The target is RNA polymerase sigma-70 factor from Bacteroidaceae.

Target sequence: MNHTVEDLSLFNALRQGDANSFDHLFRRYYPMLCAYAHRLVSLEDAEEIVQEVMLWLWENRGDLIIESSLNQYLFKMTYRRVLNHLTREQVKTKAEAAFYERTQAALCEVDYGRFEELDRKIKEAMAALPDSYREAFVMHRFKELSYKEIAEVLDVSPQTVAYRIQQALKLLRVSLKDYLPMLVWLVG

Starting minibinder sequence: SDQDTQLTMILLFSQYMSEQVDRIARRYGATEEQRRAALAEIDALAREADARARAGGSKAEFEALFERFLEEGVAVLRELKRLGLANQ

Every complex described here is a computed model, and every binding outcome is a prediction drawn from it rather than a measurement.

The first candidate makes the swap E67N in the binder's third helix and is expected to be a stronger binder than the starting design. Glu67 rests against target Phe115, whereas Asn67 has no steady partner, and binder Lys59 gains a salt bridge to target Asp119. Removing a negative charge near this acidic stretch of the target may be what helps. This candidate becomes the working design.

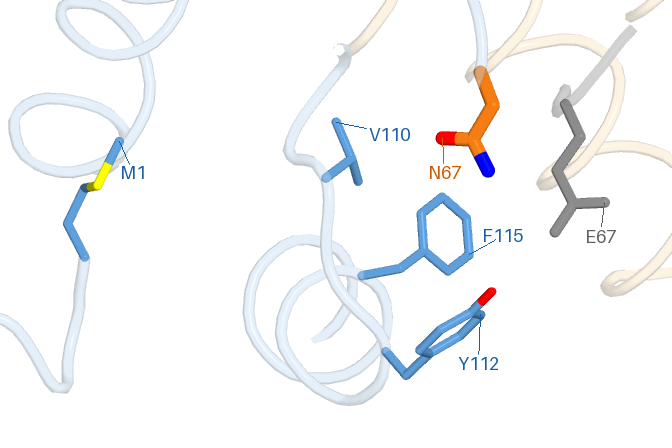
E67N near target Tyr112 and Phe115, with the old side chain in gray, the new one in orange and target residues in blue. These views use one predicted model apiece and draw its polar contacts as dashes; the description keeps to bonds found in a majority of the models.

Combining D2A and E19S in the first helix with N67D gives a candidate expected to be a weaker binder. Two salt bridges disappear, from binder Asp2 to target Lys123 and from binder Glu19 to target Arg173. The new Asp67 pairs with target Arg114 and touches Phe115, but the binder shifts and its Lys59 loses target Asp119. The lost charge pairs probably outweigh the new one, and the working design stands.

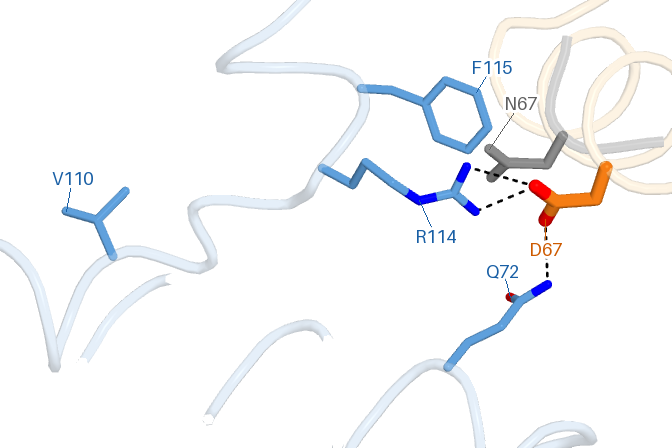
N67D with target Val110, Arg114 and Phe115.

With R54E in the second helix and K59Y in the third, predicted binding is about the same. Glu54 gives up the arginine's hydrogen bonds to the backbone of target Arg141 and Phe142. Tyr59 trades salt bridges with target Glu116 and Asp119 for packing against Phe115 and Glu116. The aromatic contact may offset the polar losses, but neither swap is kept.

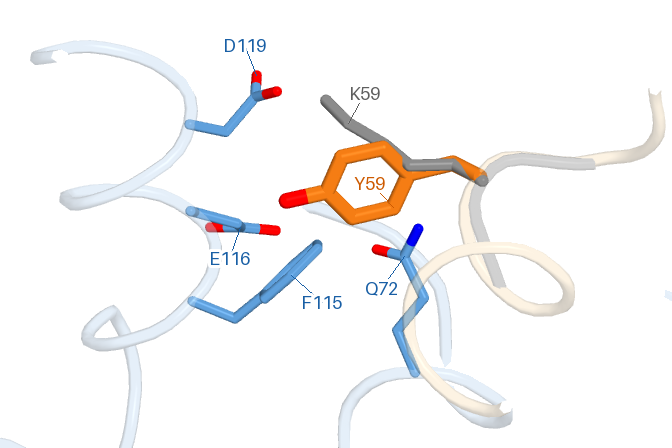
K59Y near target Phe115, Glu116 and Asp119, with the old binder laid onto the new pose.

The swap A60R, in the third helix, is expected to leave binding essentially unchanged. Neither alanine nor arginine holds a contact with the target, which fits that result. Binder Leu7 and Asp50 lose their polar links to target Arg141 at no evident cost. The working design retains Ala60.

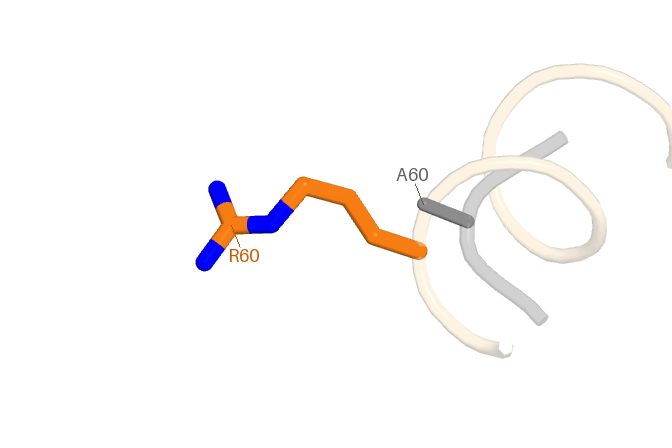
A60R, with no target residue close enough to be drawn.

A candidate carrying D4G and L70F is expected to be a weaker binder. In the third helix, Phe70 reaches target Leu183 and Leu186, where leucine only grazes Leu183, but binder Phe13 and Phe66 lose contact with target Leu183 and Leu118, respectively. In the first helix, Gly4 gives up most of the aspartate's contact with target Phe142. Glycine may loosen the helix, or the new ring may displace its neighbors. Both swaps are dropped.

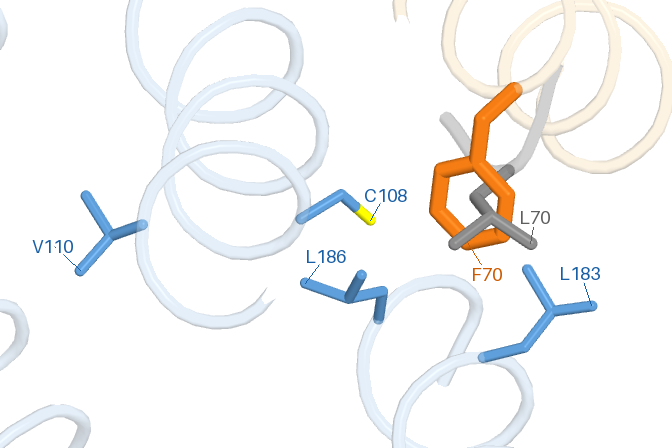
L70F with target Leu183 and Leu186.

M9N, in the first helix, is expected to make a much weaker binder. Met9 lies among target Phe115, Leu118, Asp119 and Ile122, and with asparagine there the binder cannot be placed reliably on the target. A short, polar amide is probably a poor substitute for a flexible, nonpolar chain on this largely hydrophobic patch. Met9 stays.

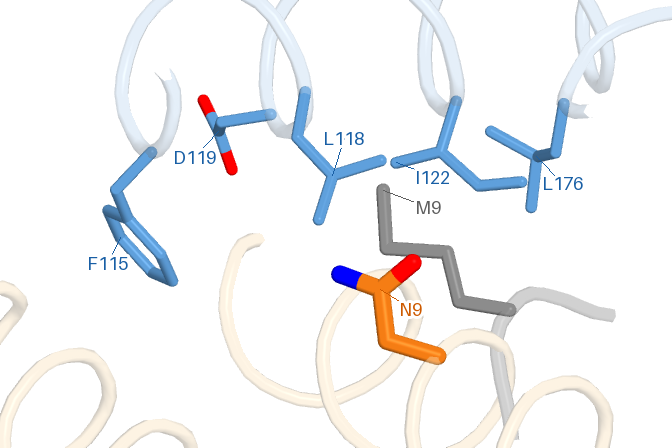
M9N among target Phe115, Leu118, Asp119 and Ile122.

The third-helix swap R78M yields a binder of about equal predicted strength. Arg78 hydrogen-bonds to the backbone of target Leu186 and leans on Val187, while Met78 meets target Thr103 in a shifted pose. Binder Leu12 also loses target Leu176. The arginine's hydrogen bond appears dispensable, but the swap is not adopted.

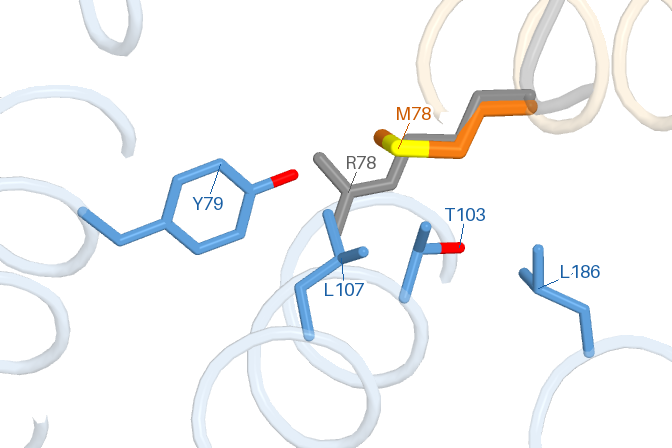
R78M near target Thr103 and Leu186, with the old binder laid onto the new pose.

Together, D4W, T5A and L77M are expected to give a stronger binder. Where Asp4 touches only target Phe142, Trp4 spreads across Met126, Val138 and Phe142. Ala5 keeps the threonine's contacts with target Ile122 and Lys123 but not Asp119, and Met77, in the third helix, meets target Val187 as leucine does. Wider nonpolar coverage and alanine's preference for helices are both plausible contributors, though their effects cannot be separated. All three swaps enter the working design.

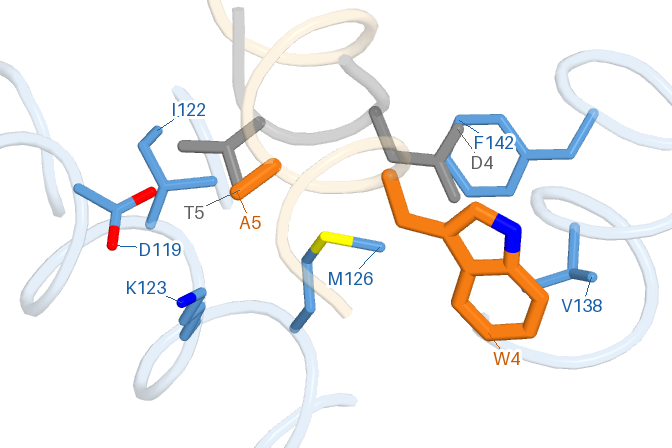
T5A and D4W with target Ile122, Lys123, Met126, Val138 and Phe142.

The candidate pairing Q6V with A60R is expected to be a much stronger binder. In the first helix, Gln6 has no steady partner, but Val6 sits against target Phe115, as binder Lys59 now does too. Arg60 still makes no lasting contact. Meanwhile binder Trp4 loses target Met126, and binder Ala5 and Met9 lose target Ile122. Since A60R alone changes little in an earlier background, nonpolar cover for Phe115 is the likelier cause. Both swaps are carried forward.

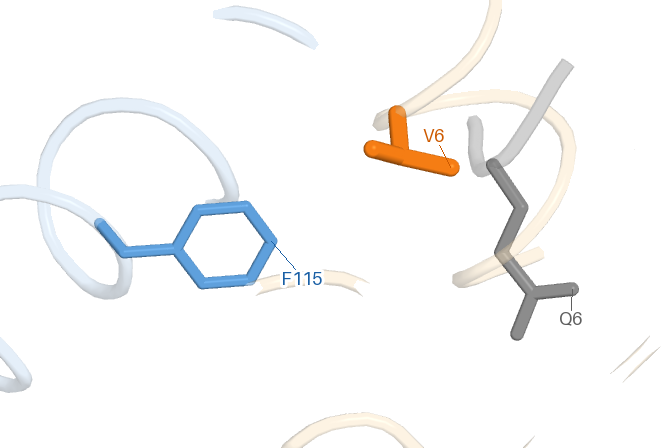
Q6V beside target Phe115.

With L12Y and F13V, neighbors in the first helix, the prediction is a much weaker binder. Tyr12 keeps the leucine's contacts with target Leu172 and Leu176, adds Leu169 and Arg173, and hydrogen-bonds to the Leu169 backbone. Val13 retains only target Leu183, whereas phenylalanine also reaches Leu118, Leu176 and Leu180. The smaller side chain may leave a hydrophobic hollow unfilled, or the tyrosine may fit poorly despite its added contacts. Neither is kept.

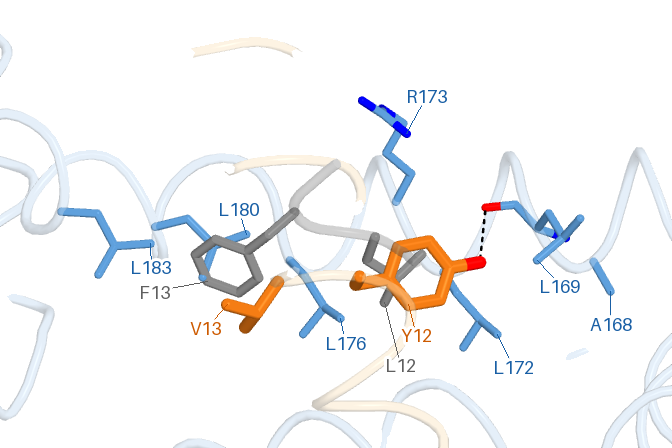
L12Y and F13V with target Leu169, Leu172, Leu176, Leu180 and Leu183.

V6H and T8V, also in the first helix, are expected to produce a weaker binder. His6 exchanges the valine's contact with target Phe115 for a hydrogen bond to Asp119. Val8 extends the threonine's contact with target Ile122 to Met126, Phe137 and Phe142. The result fits the idea that position 6 serves best as a nonpolar partner for Phe115, although Val8 could share the blame. The working design is unchanged.

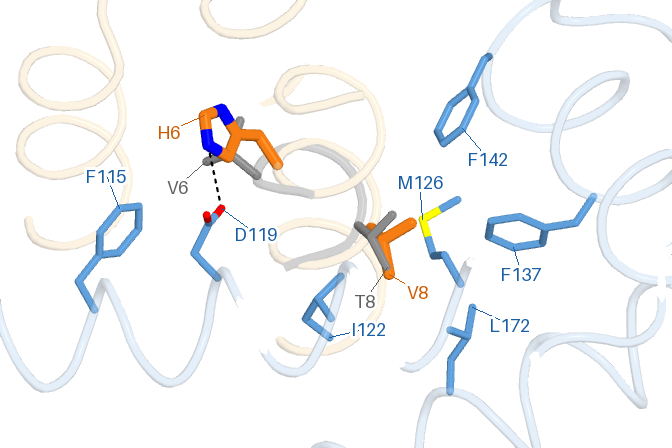
T8V and V6H with target Phe115, Asp119, Ile122, Met126 and Phe137.

A candidate with W4K and R68P is expected to bind about as well as the working design. Lys4 keeps target Phe142 but loses Val138, while binder Ala5 and Met9 regain target Ile122. Position 68 has no steady target contact before or after. Proline usually disrupts a helix, yet no net penalty shows here in the third helix. Both swaps are set aside.

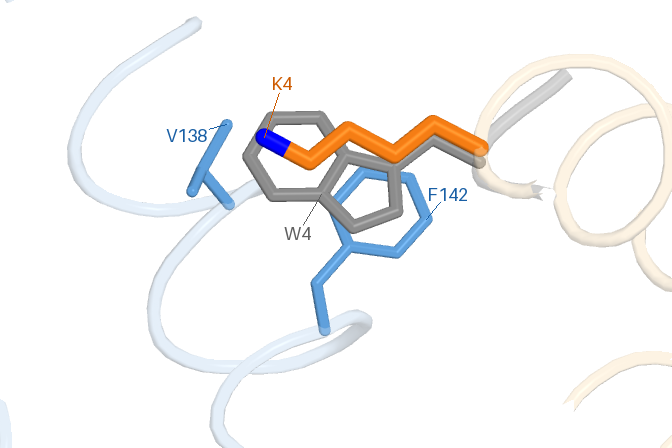
W4K with target Val138 and Phe142.

The combination of T8F, E19D and L70V is expected to be a much weaker binder. Phe8 reaches beyond target Ile122 to Phe137 and Leu172, while binder Leu11 loses target Leu169. The shorter Asp19 no longer forms a salt bridge with target Arg173, and Val70, like leucine, only brushes target Leu183. Crowding at position 8 and the broken charge pair are both possible causes. None of these swaps is retained.

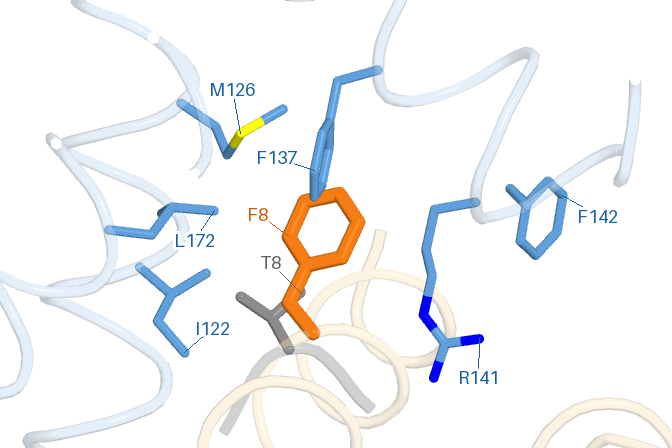
T8F among target Ile122, Phe137 and Leu172.

W4E on its own leaves predicted binding about the same. Glu4 still lies against target Phe142 but no longer reaches Val138, and binder Met9 recovers target Ile122. A large aromatic ring therefore seems unnecessary at position 4, which cautions against crediting tryptophan alone for the earlier three-swap gain. Trp4 stays in the working design.

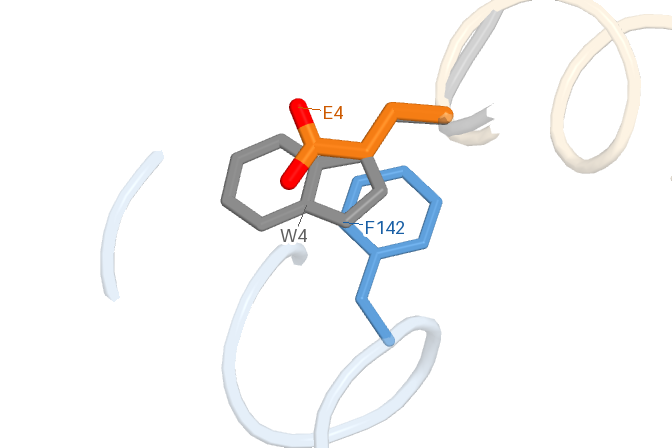
W4E beside target Phe142, with the old binder laid onto the new pose.

The single swap E19F is expected to give a weaker binder. Glu19 forms a salt bridge with target Arg173, whereas Phe19 finds no steady partner. Binder Gln15 picks up a hydrogen bond to that arginine, apparently too little to compensate, and binder Phe13 loses target Leu176. With position 19 changed alone, the case for the charge pair is more direct, and glutamate is kept.

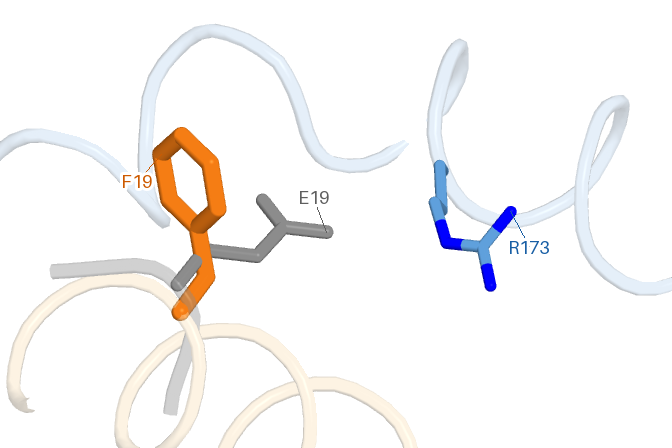
E19F beside target Arg173.

With L12I and R78M, the candidate is expected to be a comparable binder. Ile12 preserves the contacts with target Leu172 and Leu176 and adds Arg173 and Leu180. Met78 loses the hydrogen bond to the backbone of target Leu186 but touches Thr103 and Val187. Since R78M alone is also neutral in an earlier background, position 12 appears to accept another aliphatic side chain of the same size. Neither swap is adopted.

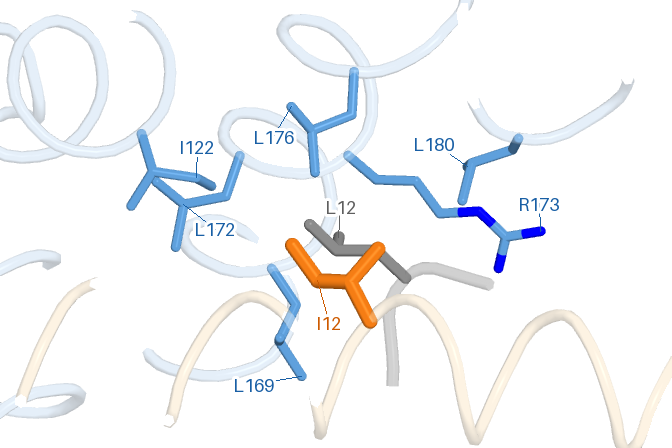
L12I with target Leu172, Arg173, Leu176 and Leu180.

W4Q, A5T and E71R together are predicted to make a weaker binder. Gln4 holds target Phe142 but loses Val138, and Thr5 touches target Asp119 and Ile122 in place of Lys123. In the third helix, Arg71 only skims target Ala105 and Cys108, where glutamate has no steady contact. Other swaps at position 4 lose Val138 without penalty, so the contacts do not clearly explain this decline. The working design stands.

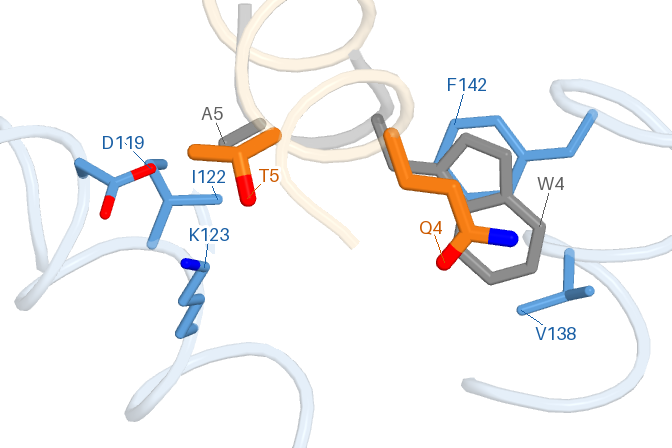
A5T and W4Q with target Asp119, Ile122, Lys123, Val138 and Phe142.

The candidate with L12E is expected to be a much weaker binder. Leu12 nestles against target Leu172 and Leu176, and with glutamate in its place no dependable model of the complex emerges. The likely reason is the cost of stripping water from a charged group to bury it among leucines. Leu12 is retained.

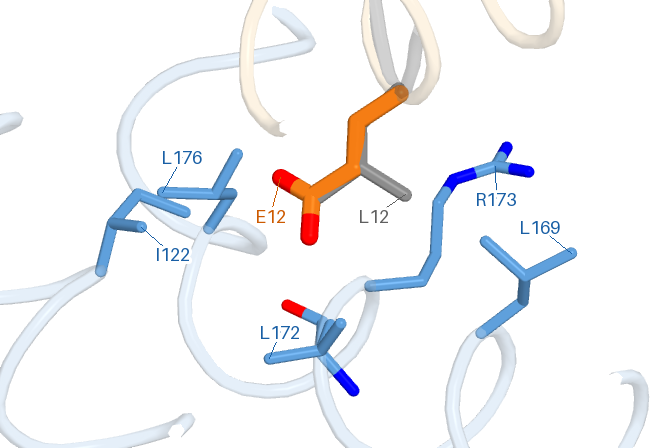
L12E near target Leu172 and Leu176, with the variant laid onto the earlier design's pose.

The best design overall is the working design carrying D4W, T5A, Q6V, A60R, E67N and L77M. It is expected to be a much stronger binder than the starting design, and its interface is modeled with confidence.

Final sequence: SDQWAVLTMILLFSQYMSEQVDRIARRYGATEEQRRAALAEIDALAREADARARAGGSKREFEALFNRFLEEGVAVMRELKRLGLANQ

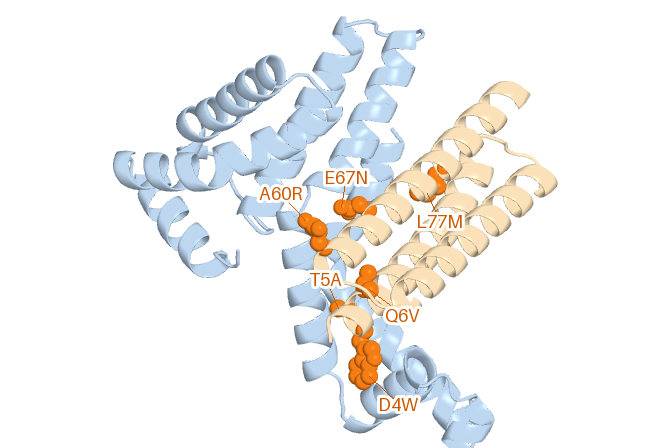
The whole final complex, with the target in pale blue, the binder in pale orange and side chains that differ from the start as orange spheres.

The predictions favor a binder whose first helix lays a nonpolar face along the target's helices. At its center, binder Met9 meets target Phe115 and Leu118, leucine or isoleucine at position 12 meets target Leu172 and Leu176, and binder Phe13 spans target Leu118, Leu176, Leu180 and Leu183. Around target Phe115, they favor a small nonpolar side chain such as valine at binder position 6 and neutral asparagine over glutamate at 67. At the edge, they favor glutamate at binder position 19 to pair with target Arg173, since every candidate lacking that pair fares worse.

Alanine at binder position 5 and threonine at 8 belong to the favored pattern too, although the evidence comes only from combined swaps. Position 4 accepts tryptophan, lysine or glutamate, each touching target Phe142, and positions 60 and 78 tolerate the alternatives tried. The clearest things to avoid are a short polar residue at binder position 9, a negative charge at 12 and the loss of Glu19. Added aromatic bulk at 8, 12 or 70 also calls for caution, because each such swap makes new contacts yet belongs to a candidate predicted to bind more weakly.